# Nanobody mutants against a Lokiarchaeota ferredoxin domain

Target, a (2Fe-2S) ferredoxin domain-containing protein from Candidatus Lokiarchaeota: MAKIDLKICCGMNCLAHGGQELLDLVEDNPKYESFIDLTCVECQNTCGERGYNSPVVVINNQVYSNMTAQHLMKLLDKLINDLVAK

Starting binder, a 116-residue nanobody: QVQLVESGGGLVQPRGSLRLSCAASGFVSGIRLISWYRQAPGKEREMVSTIFFRENIINYSDSVKGRFTISRDNAKNTVYLHMNSLKPEDTAVYYCNARLRGSHPWGQGTQVTVSS

Modelled complex:
């Protein structure tokens, strides 16, 4: 069962400004399949500073703005390693 | 393992309307979202509208918001782009794109030309 909750803001601004890359990264990599529960969510206007905090993700109720593919991979890999180590 | 075929493009007068179709075949149950993109001559391909199948989220770019409507006919595995109040700057090749696990197929595109 998935143990890490990942929500990606799937509003147009987020998708167009890096969000699609984040979706692909998680969806396309089999190592995440068993550990990540991925959900697309509508923009809740949590972009904060009027739209340039995109893309926004929420991981286990922690909000991240301006997320990059590289940062997301590192964070998810660490969370998965912590789960496996227990 | 998903194929997409666009249709419905053509030549239309300003302020006219067109309906584009993106017909999907193959492993259609695996599709997470379908997006419409367009590419005008000399410009980068741009996202126009997106529909998410499970979350039922629909998005539009600012340039088409209020004029275009995306919809889905589940029985026909087809996504439509209803384009109203067309302008010469809407002239482009329109492509649909699907995202599935490990696969991001594109259609061949359909030309929309809005004459003056």
């Amino acid at each position: 069962m998935a143990k890490i909750d990942l929500k990606i803001c799937c509003g147009m601004n987020c998708l167009a400004h890096g969000g699609q890359e984040l979706l692909d990264l998680v969806e396309d990599n089999p190592k995440y399949e068993s550990f990540i529960d991925l959900t697309c969510v509508e923009c809740q206007n949590t972009c904060g500073e009027r739209g340039y905090n995109s893309p926004v993700v929420v991981i286990n109720n922690q909000v991240y703005s301006n997320m990059t593919a590289q940062h997301l991979m590192k964070l998810l890999d660490k969370l998965i390693n912590d789960l496996v180590a227990k | 393992q998903v194929q997409l075929v666009e249709s419905g493009g053509g030549l239309v007068q300003p302020r006219g309307s067109l309906r584009l179709s993106c017909a999907a075949s193959g492993f259609v149950s695996g599709i997470r979202l379908i997006s419409w993109y367009r590419q005008a001559p000399g410009k980068e391909r741009e996202m126009v509208s997106t529909i998410f199948f499970r979350e039922n989220i629909i998005n539009y770019s600012d340039s088409v918001k209020g004029r275009f409507t995306i919809s889905r006919d589940n029985a026909k595995n087809t996504v439509y782009l209803h384009m109203n109040s067309l302008k010469p700057e809407d002239t482009a090749v329109y492509y649909c794109n699907a995202r599935l696990r490990g696969s991001h197929p594109w259609g061949q595109g359909t030309q929309v030309t809005v004459s003056s």

The site on the target combined an acidic helical surface (D24, E27, D28 and E33, near Q20 and L23), a nonpolar patch (M12, L15 and A16, beside loop residues C10 and G11) and a strand running from L38 to V41, followed by E42. The binder's CDR3 and R32 of CDR1 faced the acidic side, while CDR2 and framework residue M47 covered the strand and the patch.

All structures were models, and every verdict on binding came from a calculation on the predicted interface, with nothing measured. Each mutant was built on the template, the best design up to that point, and compared with it. Mutations always refer to the binder, numbered sequentially along the chain rather than by an antibody scheme.

## 1. T50K+F52H

T50K+F52H was predicted to bind far worse, and gave no reliable model of the complex. In the template's CDR2, T50 grazed the target's M12 and L15, and F52 lay against C10, L15 and C40. Both replacements brought polar groups to a nonpolar surface, a plausible cost that could not be divided between them.

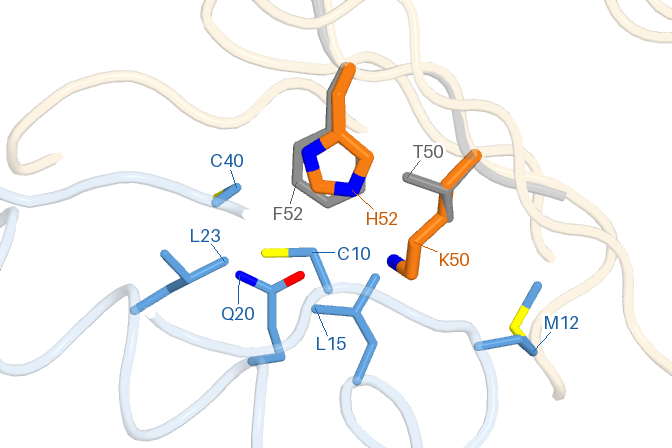
T50K+F52H laid onto the template's pose near target C10, M12, L15 and C40, with old side chains in gray, new ones in orange and target residues in blue. Here and below, any dashes link polar atoms that lie close in one sampled model; a bond that most other predictions lack is treated as absent in the text.

## 2. R99N

R99N ranked far lower. In CDR3, R99 had rested against the target's Q20 and formed a salt bridge with D24. The mutant could not be placed with confidence, but asparagine is short and neutral, so the loss of that ion pair was a likely cause.

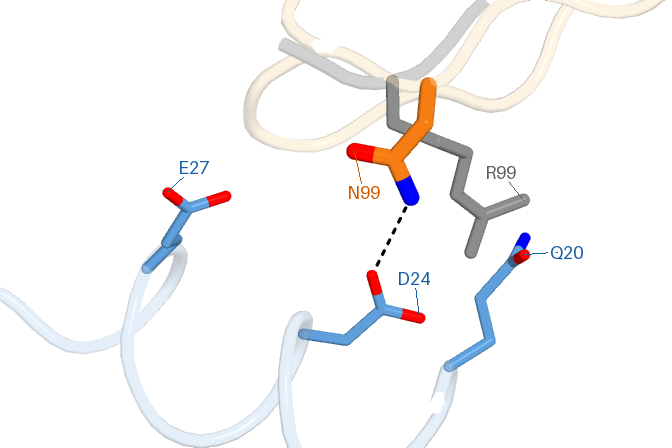
R99N with target Q20, D24 and E27.

## 3. N59L+R99S

N59L+R99S brought a large predicted loss and no dependable pose. N59 in CDR2 had hydrogen-bonded to the backbone of target C10 and touched G11 and M12. Leucine's side chain cannot make that bond, and serine cannot replace the salt bridge to D24. Since a change at 99 had already been damaging alone, this said little about N59.

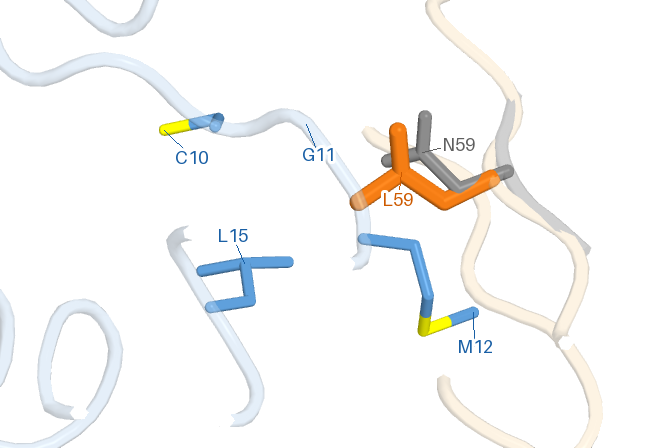
N59L, laid onto the template's pose, with target C10, G11 and M12.

## 4. G102A

G102A left predicted affinity about the same. This CDR3 position hydrogen-bonded to the target's D28 through its backbone both before and after, so the added methyl group apparently neither helped nor interfered. The template kept glycine.

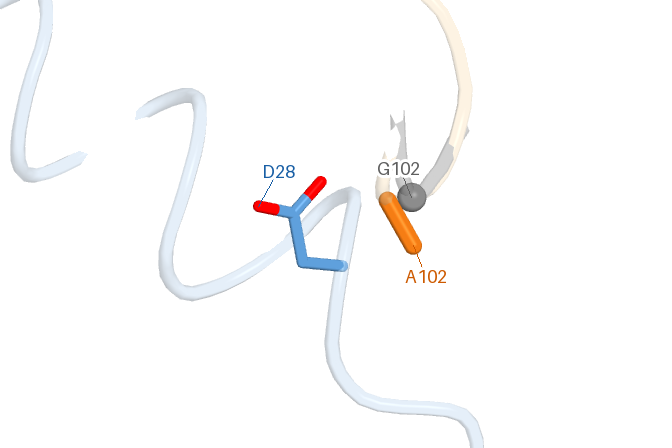
G102A beside target D28.

## 5. N56R

With N56R, predicted affinity was lower. Neither asparagine nor arginine at this CDR2 position made a lasting contact with the target, so the contacts did not explain the loss. Extra positive charge was evidently no automatic benefit against an acidic site.

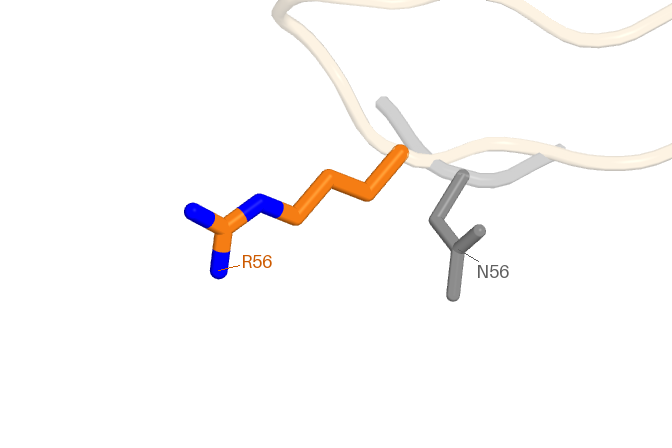
N56R, with no target residue close enough to draw.

## 6. R32L+R101D

R32L+R101D ranked far lower, and its binding geometry was unresolved. Both arginines had formed salt bridges with the target's E27. R32 also leaned on L38, while R101 in CDR3 touched E33 and hydrogen-bonded to the E27 backbone. The pair removed these positive charges and added a negative one facing acidic residues, which probably turned attraction into repulsion.

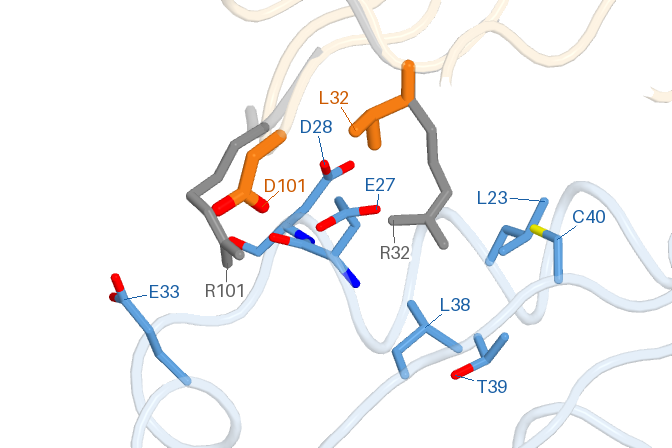
R32L+R101D laid onto the template's pose, with target E27, D28, E33 and L38.

## 7. R99Y

R99Y was predicted to bind much worse, with no trustworthy pose. Tyrosine is large and can donate a hydrogen bond, but it has no positive charge to offer the target's D24. Bulk alone did not seem to replace arginine beside Q20 and D24.

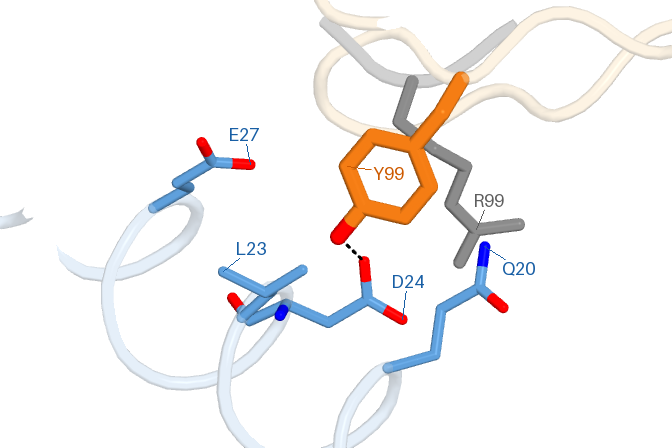
R99Y with target Q20, L23, D24 and E27.

## 8. F52H+G102K

For F52H+G102K the predicted loss was large, and the binder's position was uncertain. Histidine again replaced the phenyl ring next to target C10, L15 and C40, while lysine went where glycine's backbone had bonded to D28. Having appeared in mutant 1 too, F52H was the natural suspect, though it was never tested alone.

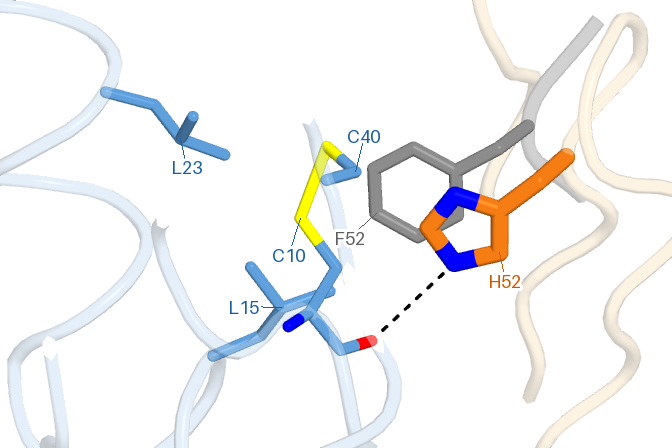
F52H with target C10, L15, L23 and C40.

## 9. R32K

R32K ranked far below the template and yielded no convincing complex. Lysine kept the positive charge, so charge alone did not account for what R32 did at the target's E27 and L38. Arginine's longer reach and flat guanidinium group, which can share several hydrogen bonds, may have been needed to span helix and strand.

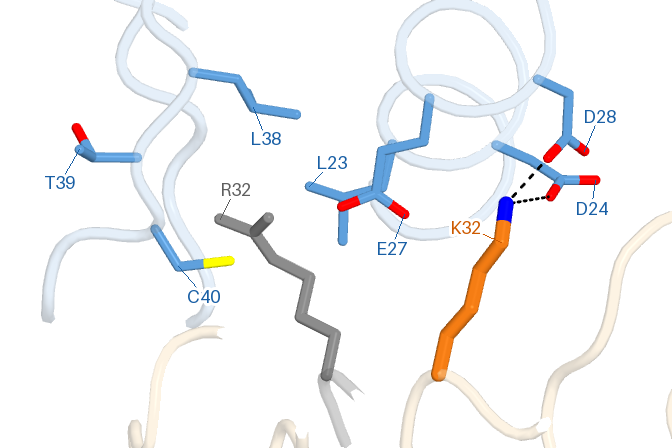
R32K with target L23, E27, L38 and nearby residues.

## 10. T50W+R101H

Predicted affinity was much lower for T50W+R101H, which lacked a credible pose. Tryptophan may have crowded the target's M12 and L15, which threonine had only brushed. Histidine, shorter than arginine and mostly neutral, was unlikely to preserve the salt bridge to E27. Either could have been responsible.

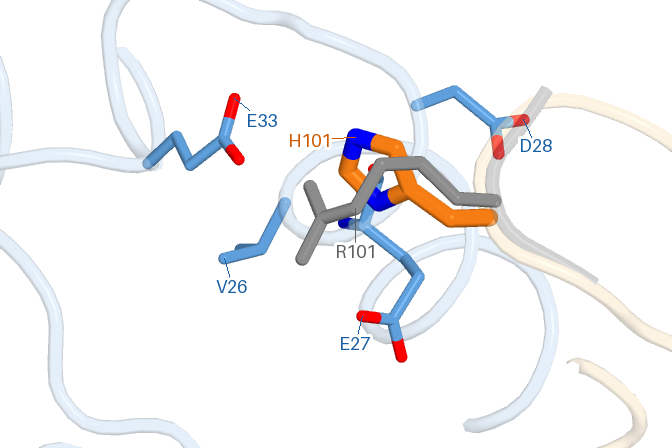
R101H, laid onto the template's pose, with target E27, D28 and E33.

## 11. L100A

L100A was predicted to bind better and became the template. Leucine and alanine at this CDR3 position each made only a glancing contact with the target's D28, so no new contact there explained the gain. A smaller side chain may have let the loop settle differently. In the new model, neighboring R101 formed its salt bridge with E33 instead of E27.

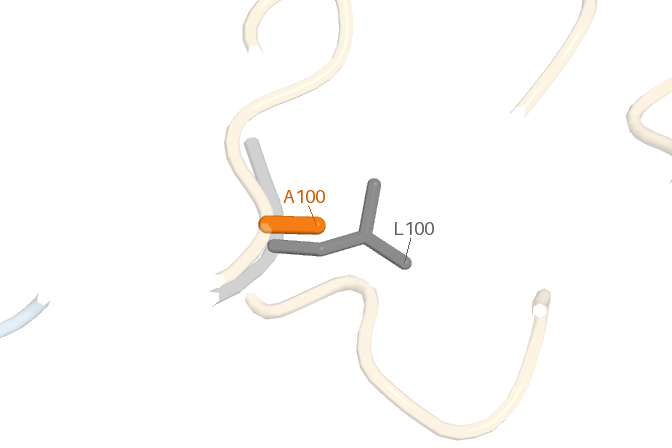
L100A, with no target residue near enough to be shown.

## 12. N59A+R101L

N59A+R101L, made on the L100A template, ranked far lower and could not be positioned reliably. Alanine lacked the amide that had bonded to the backbone of target C10. Leucine could supply neither R101's salt bridge to E33 nor its hydrogen bond to the E27 backbone. Polar links at opposite ends of the site were removed together, leaving their separate worth unknown.

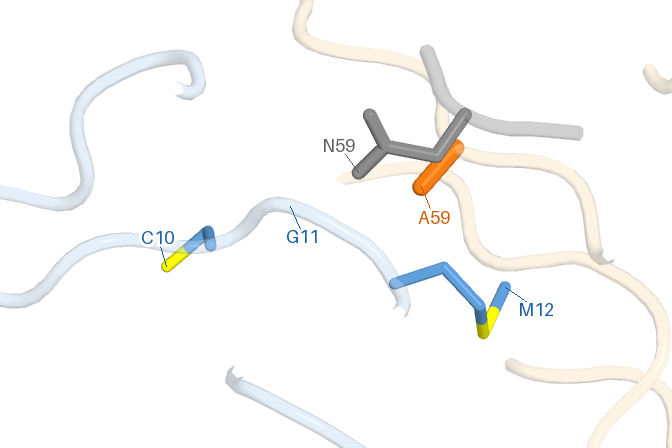
N59A with target C10, G11 and M12.

## 13. I57V

I57V gave a predicted loss. In CDR2, I57 had stretched along the target's C40, V41 and E42, whereas valine reached only E42. Removing a single methyl group seemed enough to pull the side chain out of contact with the strand.

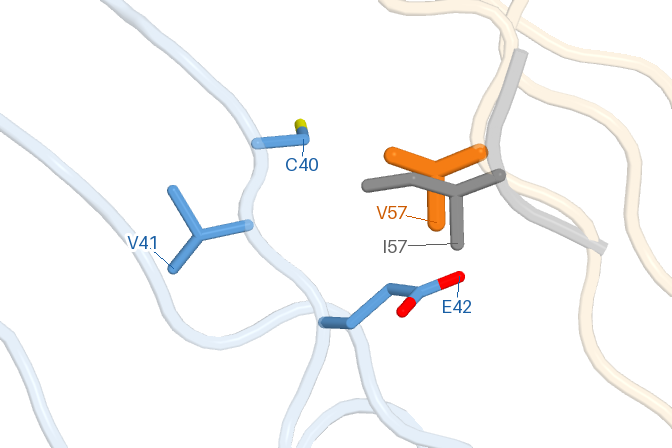
I57V with target C40, V41 and E42.

## 14. V28I+F52V

V28I+F52V ranked higher and became the template, with L100A retained. Position 28 in CDR1 had no persistent target contact in either form. V52 kept the contact with the target's C40 but gave up those with C10 and L15. Meanwhile the binder's T50 settled against L15, and E55 against T39. A smaller nonpolar residue may have let CDR2 sit closer, although a contribution from V28I could not be excluded.

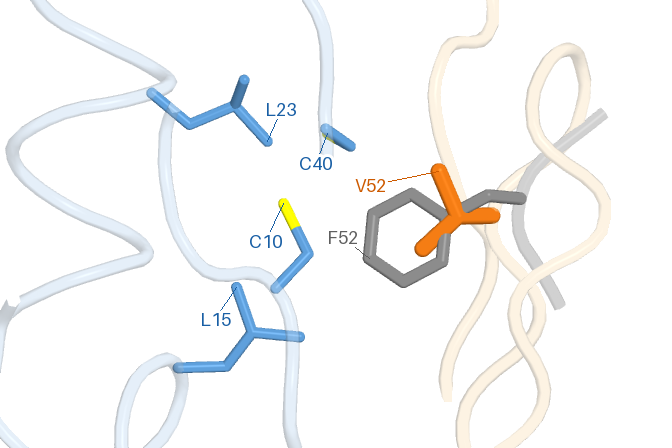
F52V with target C10, L15, L23 and C40.

## 15. G30S

G30S made no clear difference to the ranking and was not kept. This CDR1 position stayed off the target. Nearby R32 lost its contact with the target's L38, which suggested that this part of its role was dispensable.

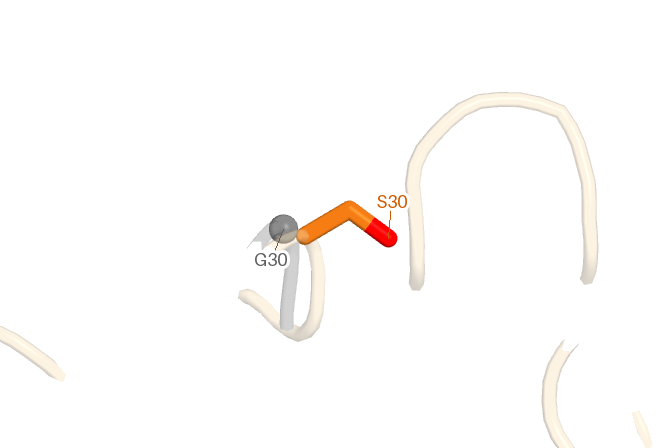
G30S, with no target residue within drawing range.

## 16. S35G+V52R

S35G+V52R was predicted to bind far worse. Glycine lost the faint contact that S35 in CDR1 had with the target's Q20. R52 touched C10 and C40 and formed a salt bridge with E27, but R32 lost its own bridge to E27, now touching it and bonding to its backbone instead. R32 also left L38, T50 left L15, and the binder's E55 came close to the like-charged E27. The new ion pair appeared to come at the expense of a better arrangement, though S35G may have shared the blame.

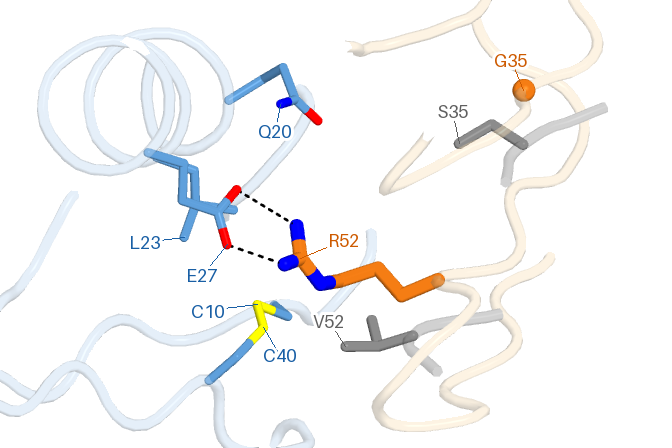
S35G+V52R with target C10, Q20, E27 and C40.

## 17. R99V

R99V produced a large predicted loss. Valine still touched the target's Q20, but the salt bridge to D24 was gone, as was the hydrogen bond from the binder's H104 to D28. A new contact between binder L33 and target L15 did not compensate. As with the other replacements at 99, the missing charge was the simplest explanation.

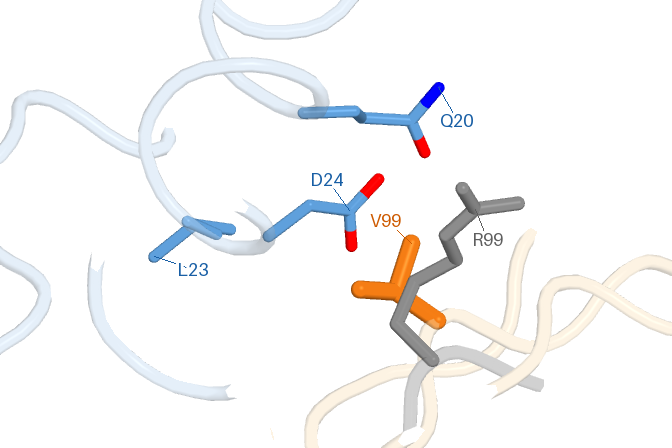
R99V with target Q20, L23 and D24.

## 18. S29D

With S29D, predicted affinity was essentially unchanged, and the template stayed as it was. Neither residue engaged the target, so this CDR1 position was probably too far from the acidic surface for a negative charge to matter.

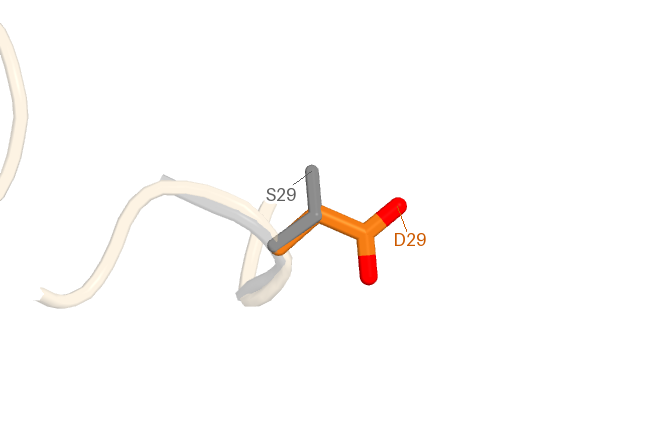
S29D, with no target residue close enough to appear.

## 19. I57L+G102Y

I57L+G102Y ranked about level with the template and was not adopted. Leucine, unlike valine, kept the contacts with target C40, V41 and E42. Y102 retained the backbone bond to D28, lay against D28 and P30, and hydrogen-bonded to E33. The binder's R101 also gained a salt bridge to E27 and contact with E33, and L33 met the target's L15. These additions brought no net predicted gain, for reasons the contacts did not reveal.

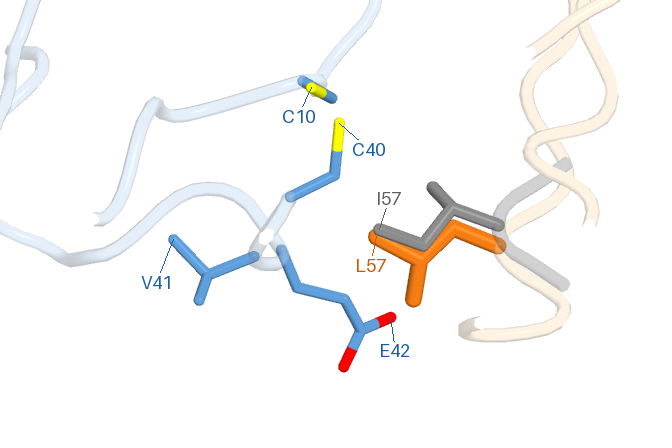
I57L with target C10, C40, V41 and E42.

## The final design and what the target wants

The best design was mutant 14, carrying V28I+F52V+L100A. It ranked far higher than the start, with a predicted interface of moderate confidence.

Final sequence: QVQLVESGGGLVQPRGSLRLSCAASGFISGIRLISWYRQAPGKEREMVSTIVFRENIINYSDSVKGRFTISRDNAKNTVYLHMNSLKPEDTAVYYCNARARGSHPWGQGTQVTVSS

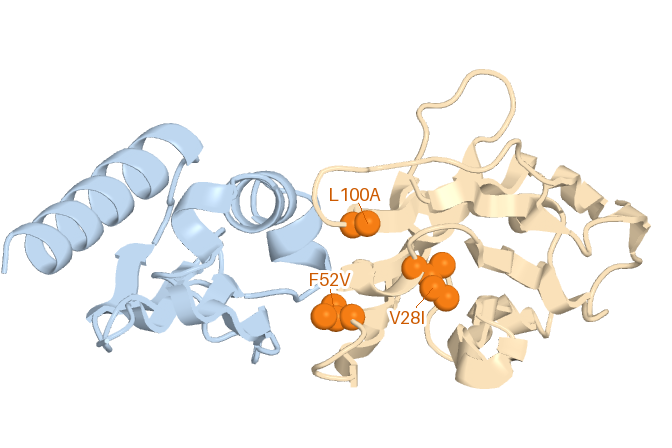
The whole final complex, with the target in pale blue, the binder in pale orange and the side chains that differ from the start as orange spheres.

On the acidic side, the predictions favored arginines in specific places: binder R99 paired with target D24, and R32 with E27. Every replacement at 99 ranked far lower, and even lysine could not stand in at 32. R101, paired with E33 in the final model, also looked worth keeping, although it was only ever changed alongside another residue. H104 and the backbone at 102 bonded to D28.

Along the strand and nonpolar patch, the predictions favored a close, mostly nonpolar fit: isoleucine or perhaps leucine at binder position 57, valine at 52 as tested with V28I, and T50 and M47 against target L15. The binder's N59 and E55 supplied hydrogen bonds to the target backbone at C10 and C40, though neither was tested alone. In CDR3, alanine was preferred to leucine at 100, while 102 and CDR1 positions 29 and 30 tolerated some change without benefit.

The models argued against removing the interface arginines, shortening I57 or adding arginine at 56. Less certainly, since the evidence came from paired mutations, they disfavored histidine or arginine at 52 and lysine or tryptophan at 50. Overall, they favored preserving the existing salt bridges and trimming selected nonpolar side chains around them.